The target was the RGS domain of human Regulator of G-protein signaling 12: SFERLLQDPVGVRYFSDFLRKEFSEENILFWQACEYFNHVPAHDKKELSYRAREIFSKFLCSKATTPVNIDSQAQLADDVLRAPHPDMFKEQQLQIFNLMKFDSYTRFLKSPLYQECI

The starting binder was an antibody Fv: VH: EVQLVQSGAEVKKPGASVKVSCKASGYTSDEVYVHWVRQAPGQGLEWIGGILPIFSYTKYRQKFQGRVTMTADTSTSTVYMELSSLRSEDTAVYYCARGPDGDDDGTVQLRLEVWGQGTLVTVSS VL: DVQVTQSPSSLSASVGDRVTITCRSSQSLLDNEGDSLLSWYLHKPGKAPQLLIYEASTRASGVPDRFSGSGSGTDFTLTISSLQPEDFATYYCMQYRNTFLTFGQGTKVEIK

Computed backbone of the complex, before any changes:
């Protein structure tokens, strides 16, 4: 399953390579950054602030270096960075997870890279 | 049977924007990419980009990045392509196109079986 | 980016002629089931493009038997076994191995 693929470091590497060939690697990079962020303790305000700014600047802001495509209703304003919390990116992460599962994963299963992985 | 019906011809001045609609009739799924392809006079077919309506997920040819926006209104089964900062070389017939409905084979959705009738966009001063 | 290149750019032929058009991809278009994800389209001015062949060799519904596709991986051929008056058009190959679709530059088939 896609859930198991994302838990397997070898599987993630092959899937990431596939996404790179489709010019959509930003999706897995974003998902992974959010996964790490979700596990930052809520009391660790320095780490939350640092990681939230990194995720926002790399993936979500208008000048992002590796932007992800988030539905307009799920767009985040930069003022959320003033009071970061571990759950702040979960909606965006879920959206990208579902996109990858529906679209990229189905093509990955048909790819030569998948055959090498199994 | 799915049909794609596009909005009518447009005449625009350089620097303006144009928004072309593509409405699906019949049974159709928001889970199928809709692609936009154009042909300028004397030129070949050129893929502009595509949208997966259920996620509002878009991919654009790099050449058009920053000038093109594709959107979807799933309640009316309509997708839109807006091209801004128009230049004379944007004069073309613009087509929407999609693959067949409804299986979990992602590659099937990328072959273009169904085409709209085309929309002529003329950019002239 | 995956690039596809057609040859020739144009050709002149008579009704009844056998016509071949080639398409070369910069990368393999094979999937894990051995299918090559390349399609061929016919386009006439004033009309929408028409899908002729997909998966390199499978005719789309309603396409006459005189159209055939062959090839695998990177090298592909569209053949029209006996050209008919309605076949004078521009033909395009397109790779659909990924979501960044790429058309060849086209081959114009003209009556002579």
């Amino acid at each position: 399953s896609f859930e198991r693929l994302l838990q397997d470091p070898v599987g993630v590497r092959y899937f990431s390579d596939f996404l790179r060939k489709e010019f959509s690697e930003e999706n897995i990079l974003f998902w992974q950054a959010c996964e790490y962020f979700n596990h930052v303790p809520a009391h660790d305000k320095k780490e939350l602030s640092y990681r939230a700014r990194e995720i926002f600047s790399k993936f979500l802001c208008s000048k992002a270096t590796t932007p992800v495509n988030i539905d307009s209703q799920a767009q985040l304003a930069d003022d959320v960075l003033r009071a970061p919390h571990p759950d702040m990116f979960k909606e965006q992460q879920l959206q990208i997870f579902n996109l990858m599962k529906f679209d990229s994963y189905t093509r990955f299963l048909k790819s030569p890279l998948y055959q090498e992985c199994i | 049977e799915v049909q794609l019906v596009q909005s009518g011809a447009e005449v625009k001045k350089p620097g303006a924007s144009v928004k072309v609609s593509c409405k699906a009739s019949g049974y159709t799924s928001d889970e199928v990419y809709v692609h936009w392809v154009r042909q300028a006079p004397g030129q070949g077919l050129e893929w502009i980009g595509g949208i997966l309506p259920i996620f509002s997920y878009t991919k654009y040819r790099q050449k058009f990045q920053g000038r093109v926006t594709m959107t979807a209104d799933t309640s009316t089964s309509t997708v839109y392509m807006e091209l801004s900062s128009l230049r004379s070389e944007d004069t073309a017939v613009y087509y929407c196109a999609r693959g067949p409905d409804g299986d979990d084979d992602g590659t099937v959705q990328l072959r273009l079986e169904v085409w709209g009738q085309g929309t002529l966009v003329t950019v002239s001063s | 980016d995956v690039q596809v290149t057609q040859s020739p750019s144009s050709l002149s032929a008579s009704v009844g002629d056998r016509v071949t058009i080639t398409c070369r991809s910069s990368q393999s278009l094979l999937d894990n089931e051995g299918d090559s994800l390349l399609s061929w389209y016919l386009h006439k001015p004033g009309k929408a493009p028409q899908l002729l062949i997909y998966e390199a060799s499978t005719r789309a519904s309603g396409v006459p038997d005189r159209f055939s596709g062959s090839g695998s991986g990177t090298d592909f051929t569209l053949t029209i076994s006996s050209l008919q008056p309605e076949d004078f058009a521009t033909y395009y190959c397109m790779q659909y191995r990924n979501t960044f679709l790429t058309f060849g530059q086209g081959t114009k088939v003209e009556i002579k």

The site was largely helical. The heavy chain covered target Leu99, Phe102 and Asp103 and reached Glu22 and Asn69, while the light chain met target Phe23 and the stretch from Leu109 to Gln115. Numbering is sequential along each chain. All structures and binding effects were computed from modelled interfaces, not measured. Each step altered the parent, the best design up to that point.

## Step 1: light-chain N32T

The N32T variant was predicted to lose much of its affinity. In CDR-L1, Asn32 had hydrogen-bonded to the backbone of target Leu109 and Lys110 and rested against Ser111 and Gln115. Threonine gave no reliable pose, perhaps because its short, branched side chain could not stand in for the amide.

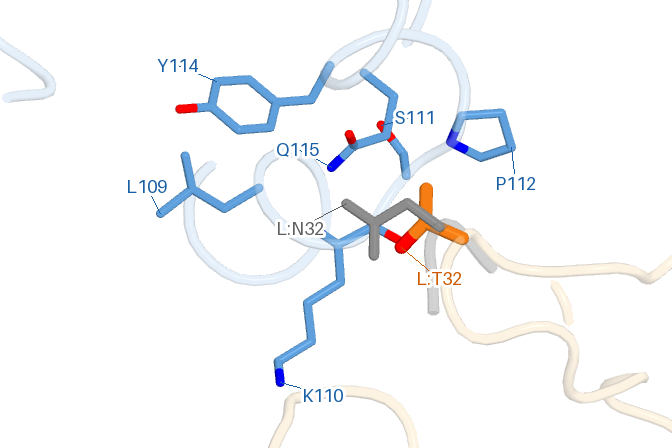
Light-chain N32T, with the old side chain gray, the new one orange and target residues, including Leu109, Lys110 and Gln115, blue. In every panel, a dashed line is a polar contact in that particular model; some don't hold up in repeat predictions, and the text doesn't count them.

## Step 2: heavy-chain Y57Q + light-chain T99W

Relative to the parent, Y57Q + T99W was predicted to strongly disfavor complex formation. Heavy-chain Tyr57 had lain against target Asn69 and Leu99, while light-chain Thr99 only grazed Glu22 and Arg107. The new pose was uncertain, and either lost aromatic packing or added bulk could have been responsible.

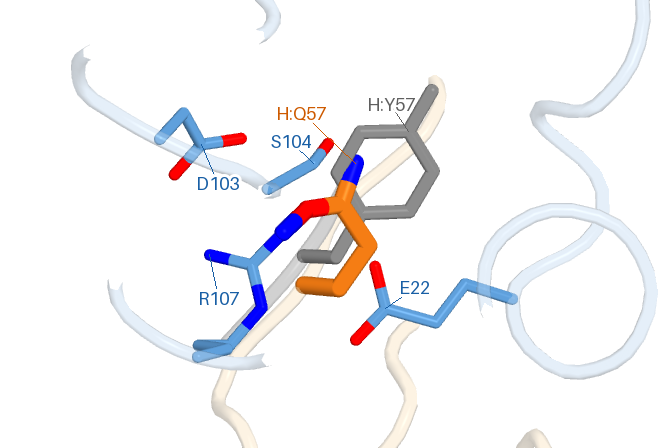
Heavy-chain Y57Q with target Glu22, Asp103 and Arg107, the old binder overlaid on the new pose.

## Step 3: heavy-chain L110E

Under L110E, predicted binding was far worse. This CDR-H3 leucine had no lasting target contact and the variant could not be placed confidently, so contacts offered no explanation. A charge may have disturbed the loop's own packing.

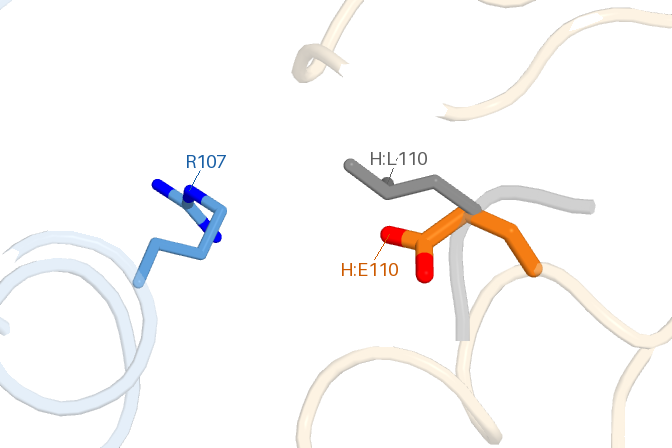
Heavy-chain L110E with target Arg107.

## Step 4: heavy-chain F55M

The F55M variant was expected to suffer a large loss of affinity. Phe55 in CDR-H2 had packed against target Asn98, Leu99 and Phe102. Flexible methionine yielded no dependable pose, suggesting that this patch needed a ring's shape as well as its hydrophobicity.

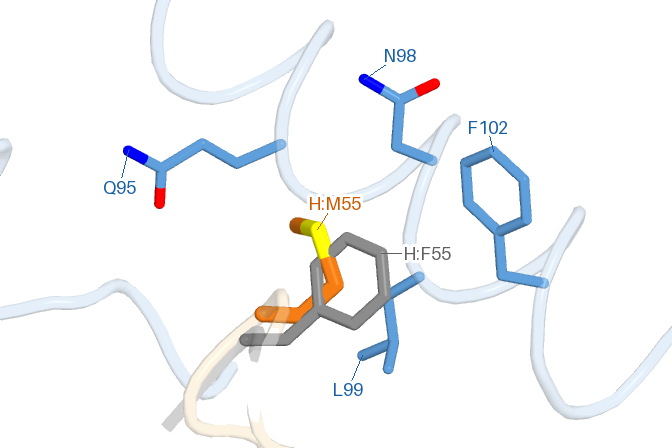
Heavy-chain F55M with target Asn98, Leu99 and Phe102.

## Step 5: heavy-chain E31K + V108P

Relative to the parent, E31K + V108P seemed to favor complex formation in the model. Lys31 in CDR-H1 lay against target Phe102, as glutamate had. Pro108 in CDR-H3 joined it there, whereas valine had made no steady contact. Proline rings suit aromatic faces, but neither substitution was tested alone. The pair was carried forward.

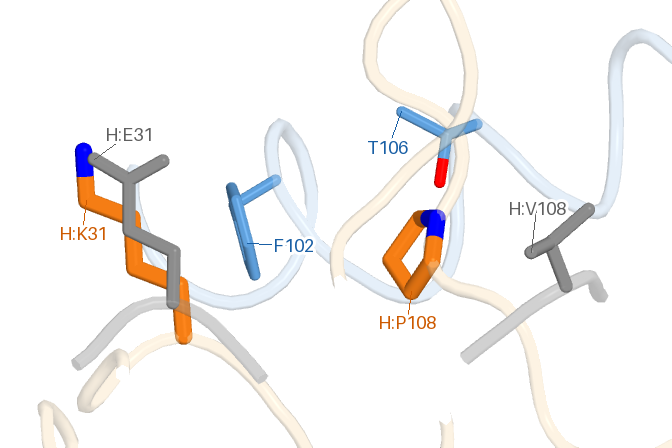
Heavy-chain E31K + V108P with target Phe102 and Thr106.

## Step 6: light-chain R97F

Under R97F, computed binding was better. Arg97 in CDR-L3 had only brushed target Arg107, whereas phenylalanine settled against target Pro112. Trading a positive charge near another for nonpolar packing plausibly helped. Light-chain Asn32 also recovered a hydrogen bond to the target Lys110 backbone, lost in step 5. This variant became the parent.

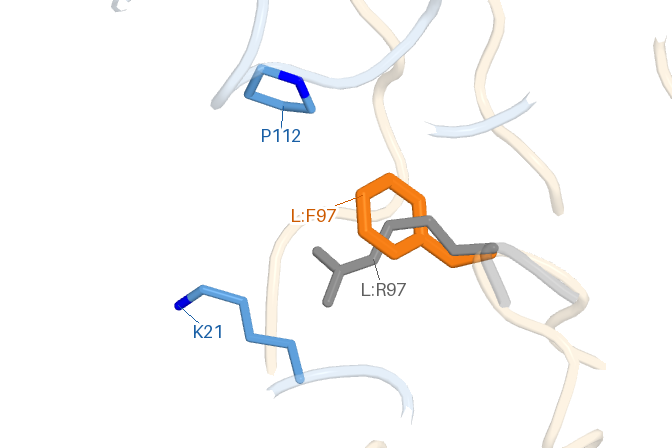
Light-chain R97F with target Lys21 and Pro112.

## Step 7: heavy-chain K31L

The K31L variant was predicted to keep roughly the parent's affinity. Leucine only skimmed target Phe102, and heavy-chain Leu52 and Pro108 lost their packing on that ring, while heavy-chain Lys59 gained a hydrogen bond to the target Phe23 backbone. A positive charge at position 31 thus appeared dispensable, although lysine was retained.

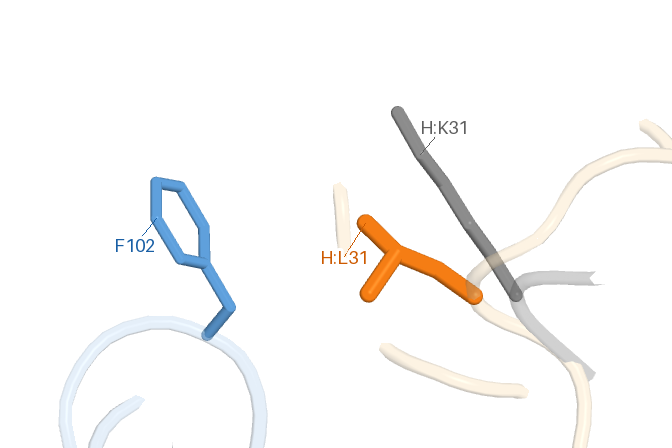
Heavy-chain K31L with target Phe102.

## Step 8: heavy-chain Y33H

Compared with the parent, Y33H strongly disfavored the modelled complex. Tyr33 in CDR-H1 had both packed against and hydrogen-bonded to target Asp103. The binder now adopted a different pose, with histidine at target Phe23 and the Lys21 backbone. The smaller ring probably lacked the reach to preserve the original anchor.

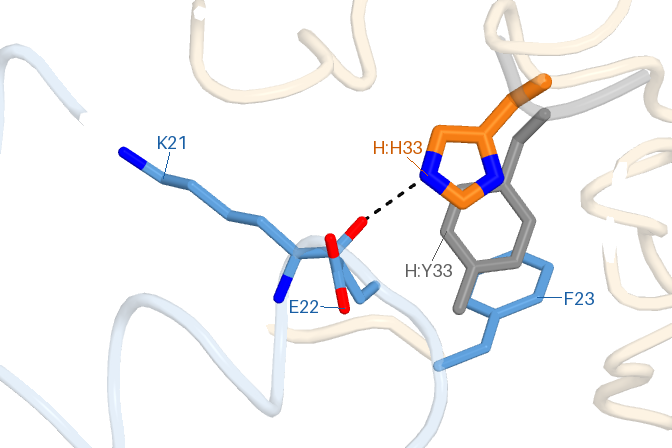
Heavy-chain Y33H with target Lys21, Glu22 and Phe23, the old binder overlaid on the new pose.

## Step 9: light-chain N32V

Under N32V, predicted binding was much worse. Valine kept the backbone-to-backbone bond with target Lys110 but could not replace the side-chain hydrogen bonds to the backbone of Leu109, Lys110 and Ser111, a likely reason for the drop. Light-chain Phe97 also came off target Pro112.

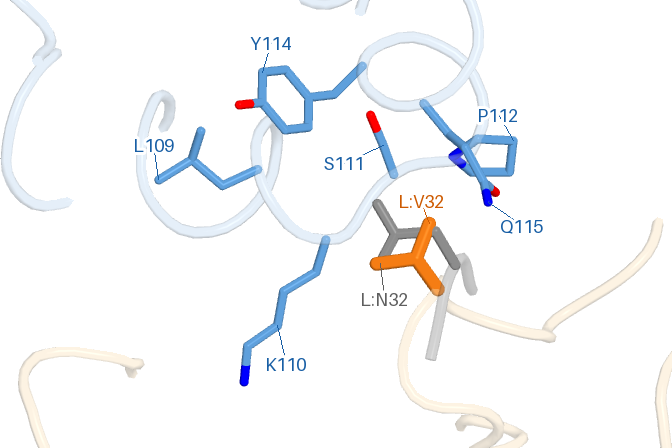
Light-chain N32V with target Leu109, Lys110, Ser111 and Gln115.

## Step 10: heavy-chain T107I + light-chain T99S

The T107I + T99S variant was predicted to lose affinity. In CDR-H3, isoleucine preserved threonine's packing against target Lys110 but, lacking a hydroxyl, lost its hydrogen bond. Light-chain residue 99 stayed marginal to target Glu22 and Arg107. The missing hydroxyl was a plausible cause, though it was not isolated.

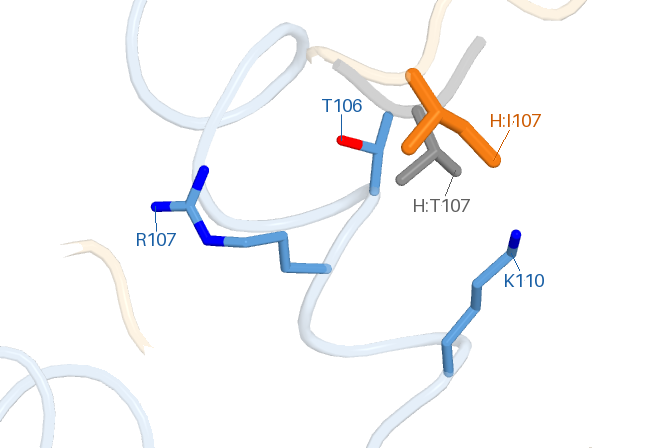
Heavy-chain T107I with target Thr106, Arg107 and Lys110.

## Step 11: heavy-chain P108W + light-chain L30Y

Relative to the parent, P108W + L30Y was expected to disfavor complex formation. Tryptophan gave up proline's contact with target Phe102 and found no steady replacement. Light-chain Tyr30, like leucine, hardly reached target Pro112. Light-chain Asn32 also lost hydrogen bonds, so the cost may have been spread across both chains.

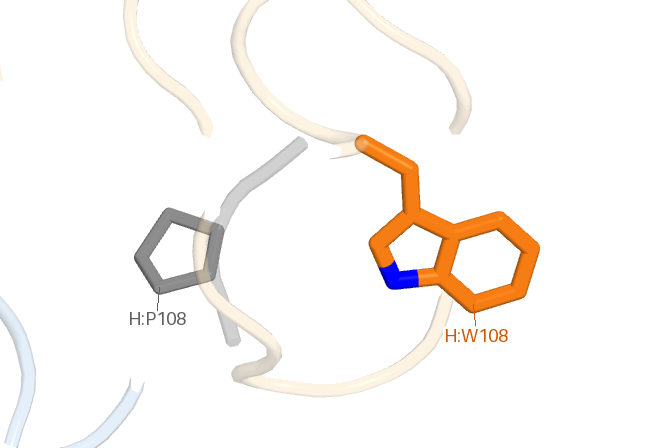
Heavy-chain P108W, the old binder overlaid on the new pose, with no target residue near enough to draw.

## Step 12: heavy-chain G106Y

Under G106Y, modelled binding was worse. The CDR-H3 glycine had grazed target Phe102 and Thr106, and tyrosine grazed only Thr106. Heavy-chain Asp104 gained a salt bridge to target Lys110, but heavy-chain Pro108 left Phe102. Glycine may have permitted a loop shape that tyrosine could not.

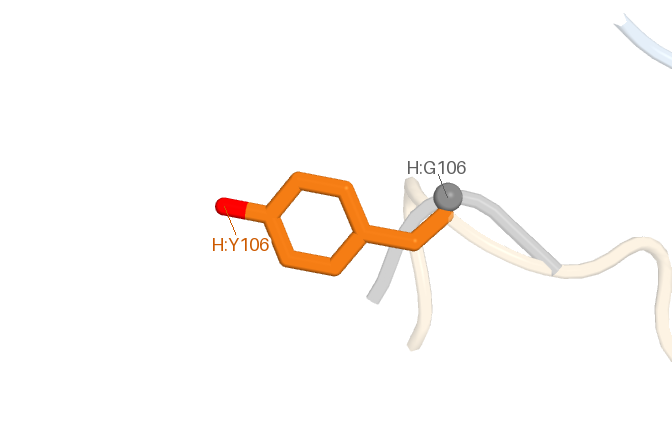
Heavy-chain G106Y, with no target residue near enough to draw.

## Step 13: light-chain N32S

The N32S variant was computed to lose affinity. Serine's side chain still hydrogen-bonded to the backbone of target Lys110, but not to Leu109 or Ser111. The penalty was milder than for threonine or valine, suggesting that a polar, unbranched residue could partly imitate asparagine.

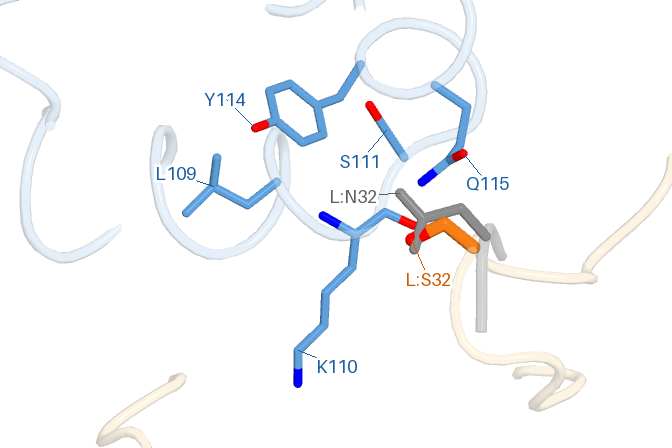
Light-chain N32S with target Leu109, Lys110, Ser111 and Gln115.

## Step 14: heavy-chain Y33K

Against the parent, Y33K seemed to disfavor the predicted complex. Lysine formed a salt bridge with target Asp103 but sat near the like charge of target Arg107. The ion pair apparently could not repay that repulsion and the loss of tyrosine's packing.

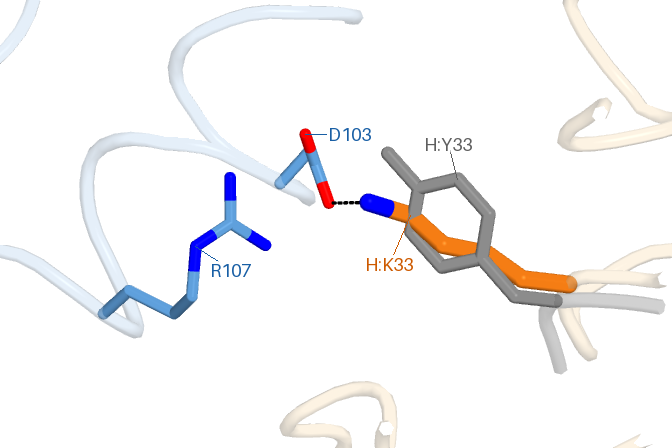
Heavy-chain Y33K with target Asp103 and Arg107.

## Step 15: heavy-chain P108Y + light-chain N98R

Under P108Y + N98R, predicted binding was worse. Heavy-chain Tyr108 stayed on target Phe102 and added hydrogen bonds to Asp103 and Arg107. Light-chain residue 98 moved from target Glu22 to Lys21, and light-chain Asn32 lost a bond to the target Lys110 backbone. Placing arginine beside lysine may have offset the gains, but the contacts left the cause unsettled.

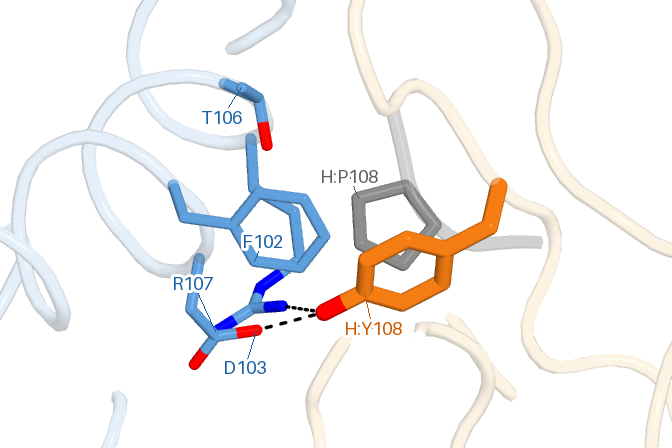
Heavy-chain P108Y with target Phe102, Asp103 and Arg107.

## Step 16: light-chain F100L

The F100L variant was predicted to gain a little affinity. In CDR-L3, leucine packed against target Phe23 just as phenylalanine had, so a ring appeared unnecessary. Heavy-chain Lys59 no longer lay close to target Arg107, but that had also happened in poorer variants, leaving the small gain unexplained. This variant became the parent.

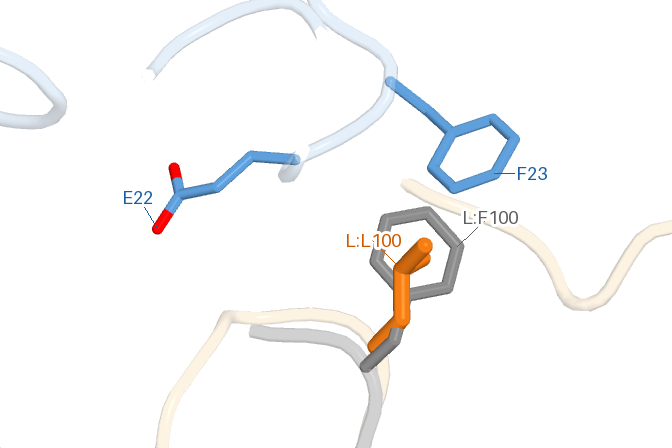
Light-chain F100L with target Glu22 and Phe23.

## Step 17: heavy-chain T58N + K59T

Relative to the parent, T58N + K59T was computed to disfavor complex formation severely. In CDR-H2, Thr58 had only light contact with target Asn69, whereas Lys59 hydrogen-bonded to the target Glu22 backbone. No trustworthy pose emerged. Losing lysine's long reach was a possible cause, though the two substitutions were not separated.

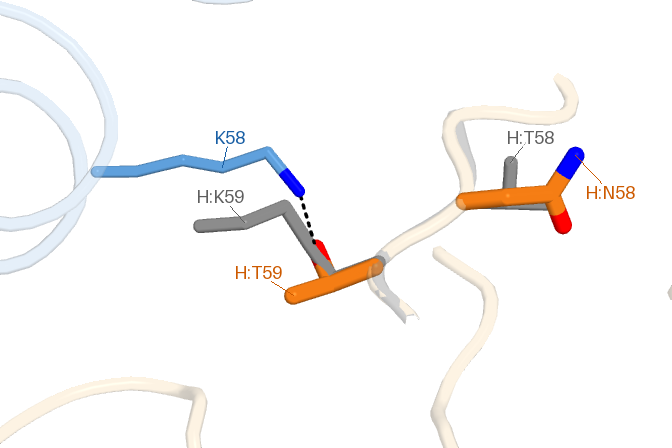
Heavy-chain T58N + K59T with target Lys58, the old binder overlaid on the new pose.

## Step 18: heavy-chain Y33N + light-chain E33Q

Under Y33N + E33Q, expected binding was far worse. Heavy-chain Asn33 scarcely reached target Asp103, and heavy-chain Lys31, Leu52 and Pro108 all lost their packing against target Phe102. Light-chain Gln33 kept glutamate's contact with target Lys110. Steps 8 and 14 pointed toward the missing tyrosine, although removing a negative charge beside Lys110 may have contributed.

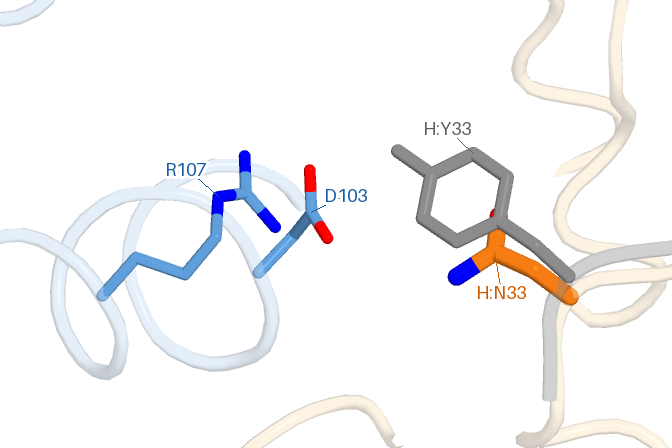
Heavy-chain Y33N with target Asp103 and Arg107.

## What the predictions favored

The best design combined heavy-chain E31K + V108P with light-chain R97F + F100L and was predicted to bind far better than the start: VH: EVQLVQSGAEVKKPGASVKVSCKASGYTSDKVYVHWVRQAPGQGLEWIGGILPIFSYTKYRQKFQGRVTMTADTSTSTVYMELSSLRSEDTAVYYCARGPDGDDDGTPQLRLEVWGQGTLVTVSS VL: DVQVTQSPSSLSASVGDRVTITCRSSQSLLDNEGDSLLSWYLHKPGKAPQLLIYEASTRASGVPDRFSGSGSGTDFTLTISSLQPEDFATYYCMQYFNTLLTFGQGTKVEIK

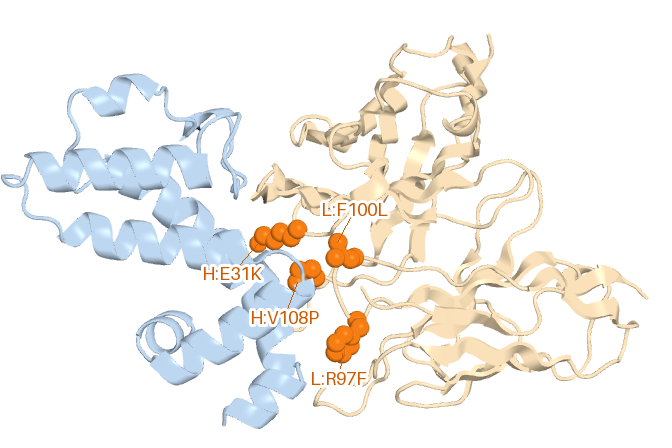
The final complex, with the target pale blue, the binder pale orange and side chains differing from the start as orange spheres.

The predictions favored nonpolar cover over target Leu99 and Phe102, supplied by heavy-chain Leu52, Phe55, Tyr57 and Pro108, with the clearest need for an aromatic ring at position 55. They also favored polar anchors of the proper length: heavy-chain Tyr33 at target Asp103, light-chain Asn32 along the target backbone from Leu109 to Ser111 and, less certainly, heavy-chain Lys59 at the target Glu22 backbone. Target Lys110 was met by heavy-chain Thr107 and by the acidic heavy-chain Asp105 and light-chain Glu33. Hydrophobic light-chain Phe97 and Leu100 were preferred near target Pro112 and Phe23, although the Phe97 contact did not feature in the final interface.

The predictions argued against shortening the anchors, placing a positive charge at heavy-chain position 33 beside target Arg107, or making heavy-chain Leu110 acidic. Variants with bulky aromatics at heavy-chain positions 106 or 108 also fell behind, even when they added a salt bridge or hydrogen bonds.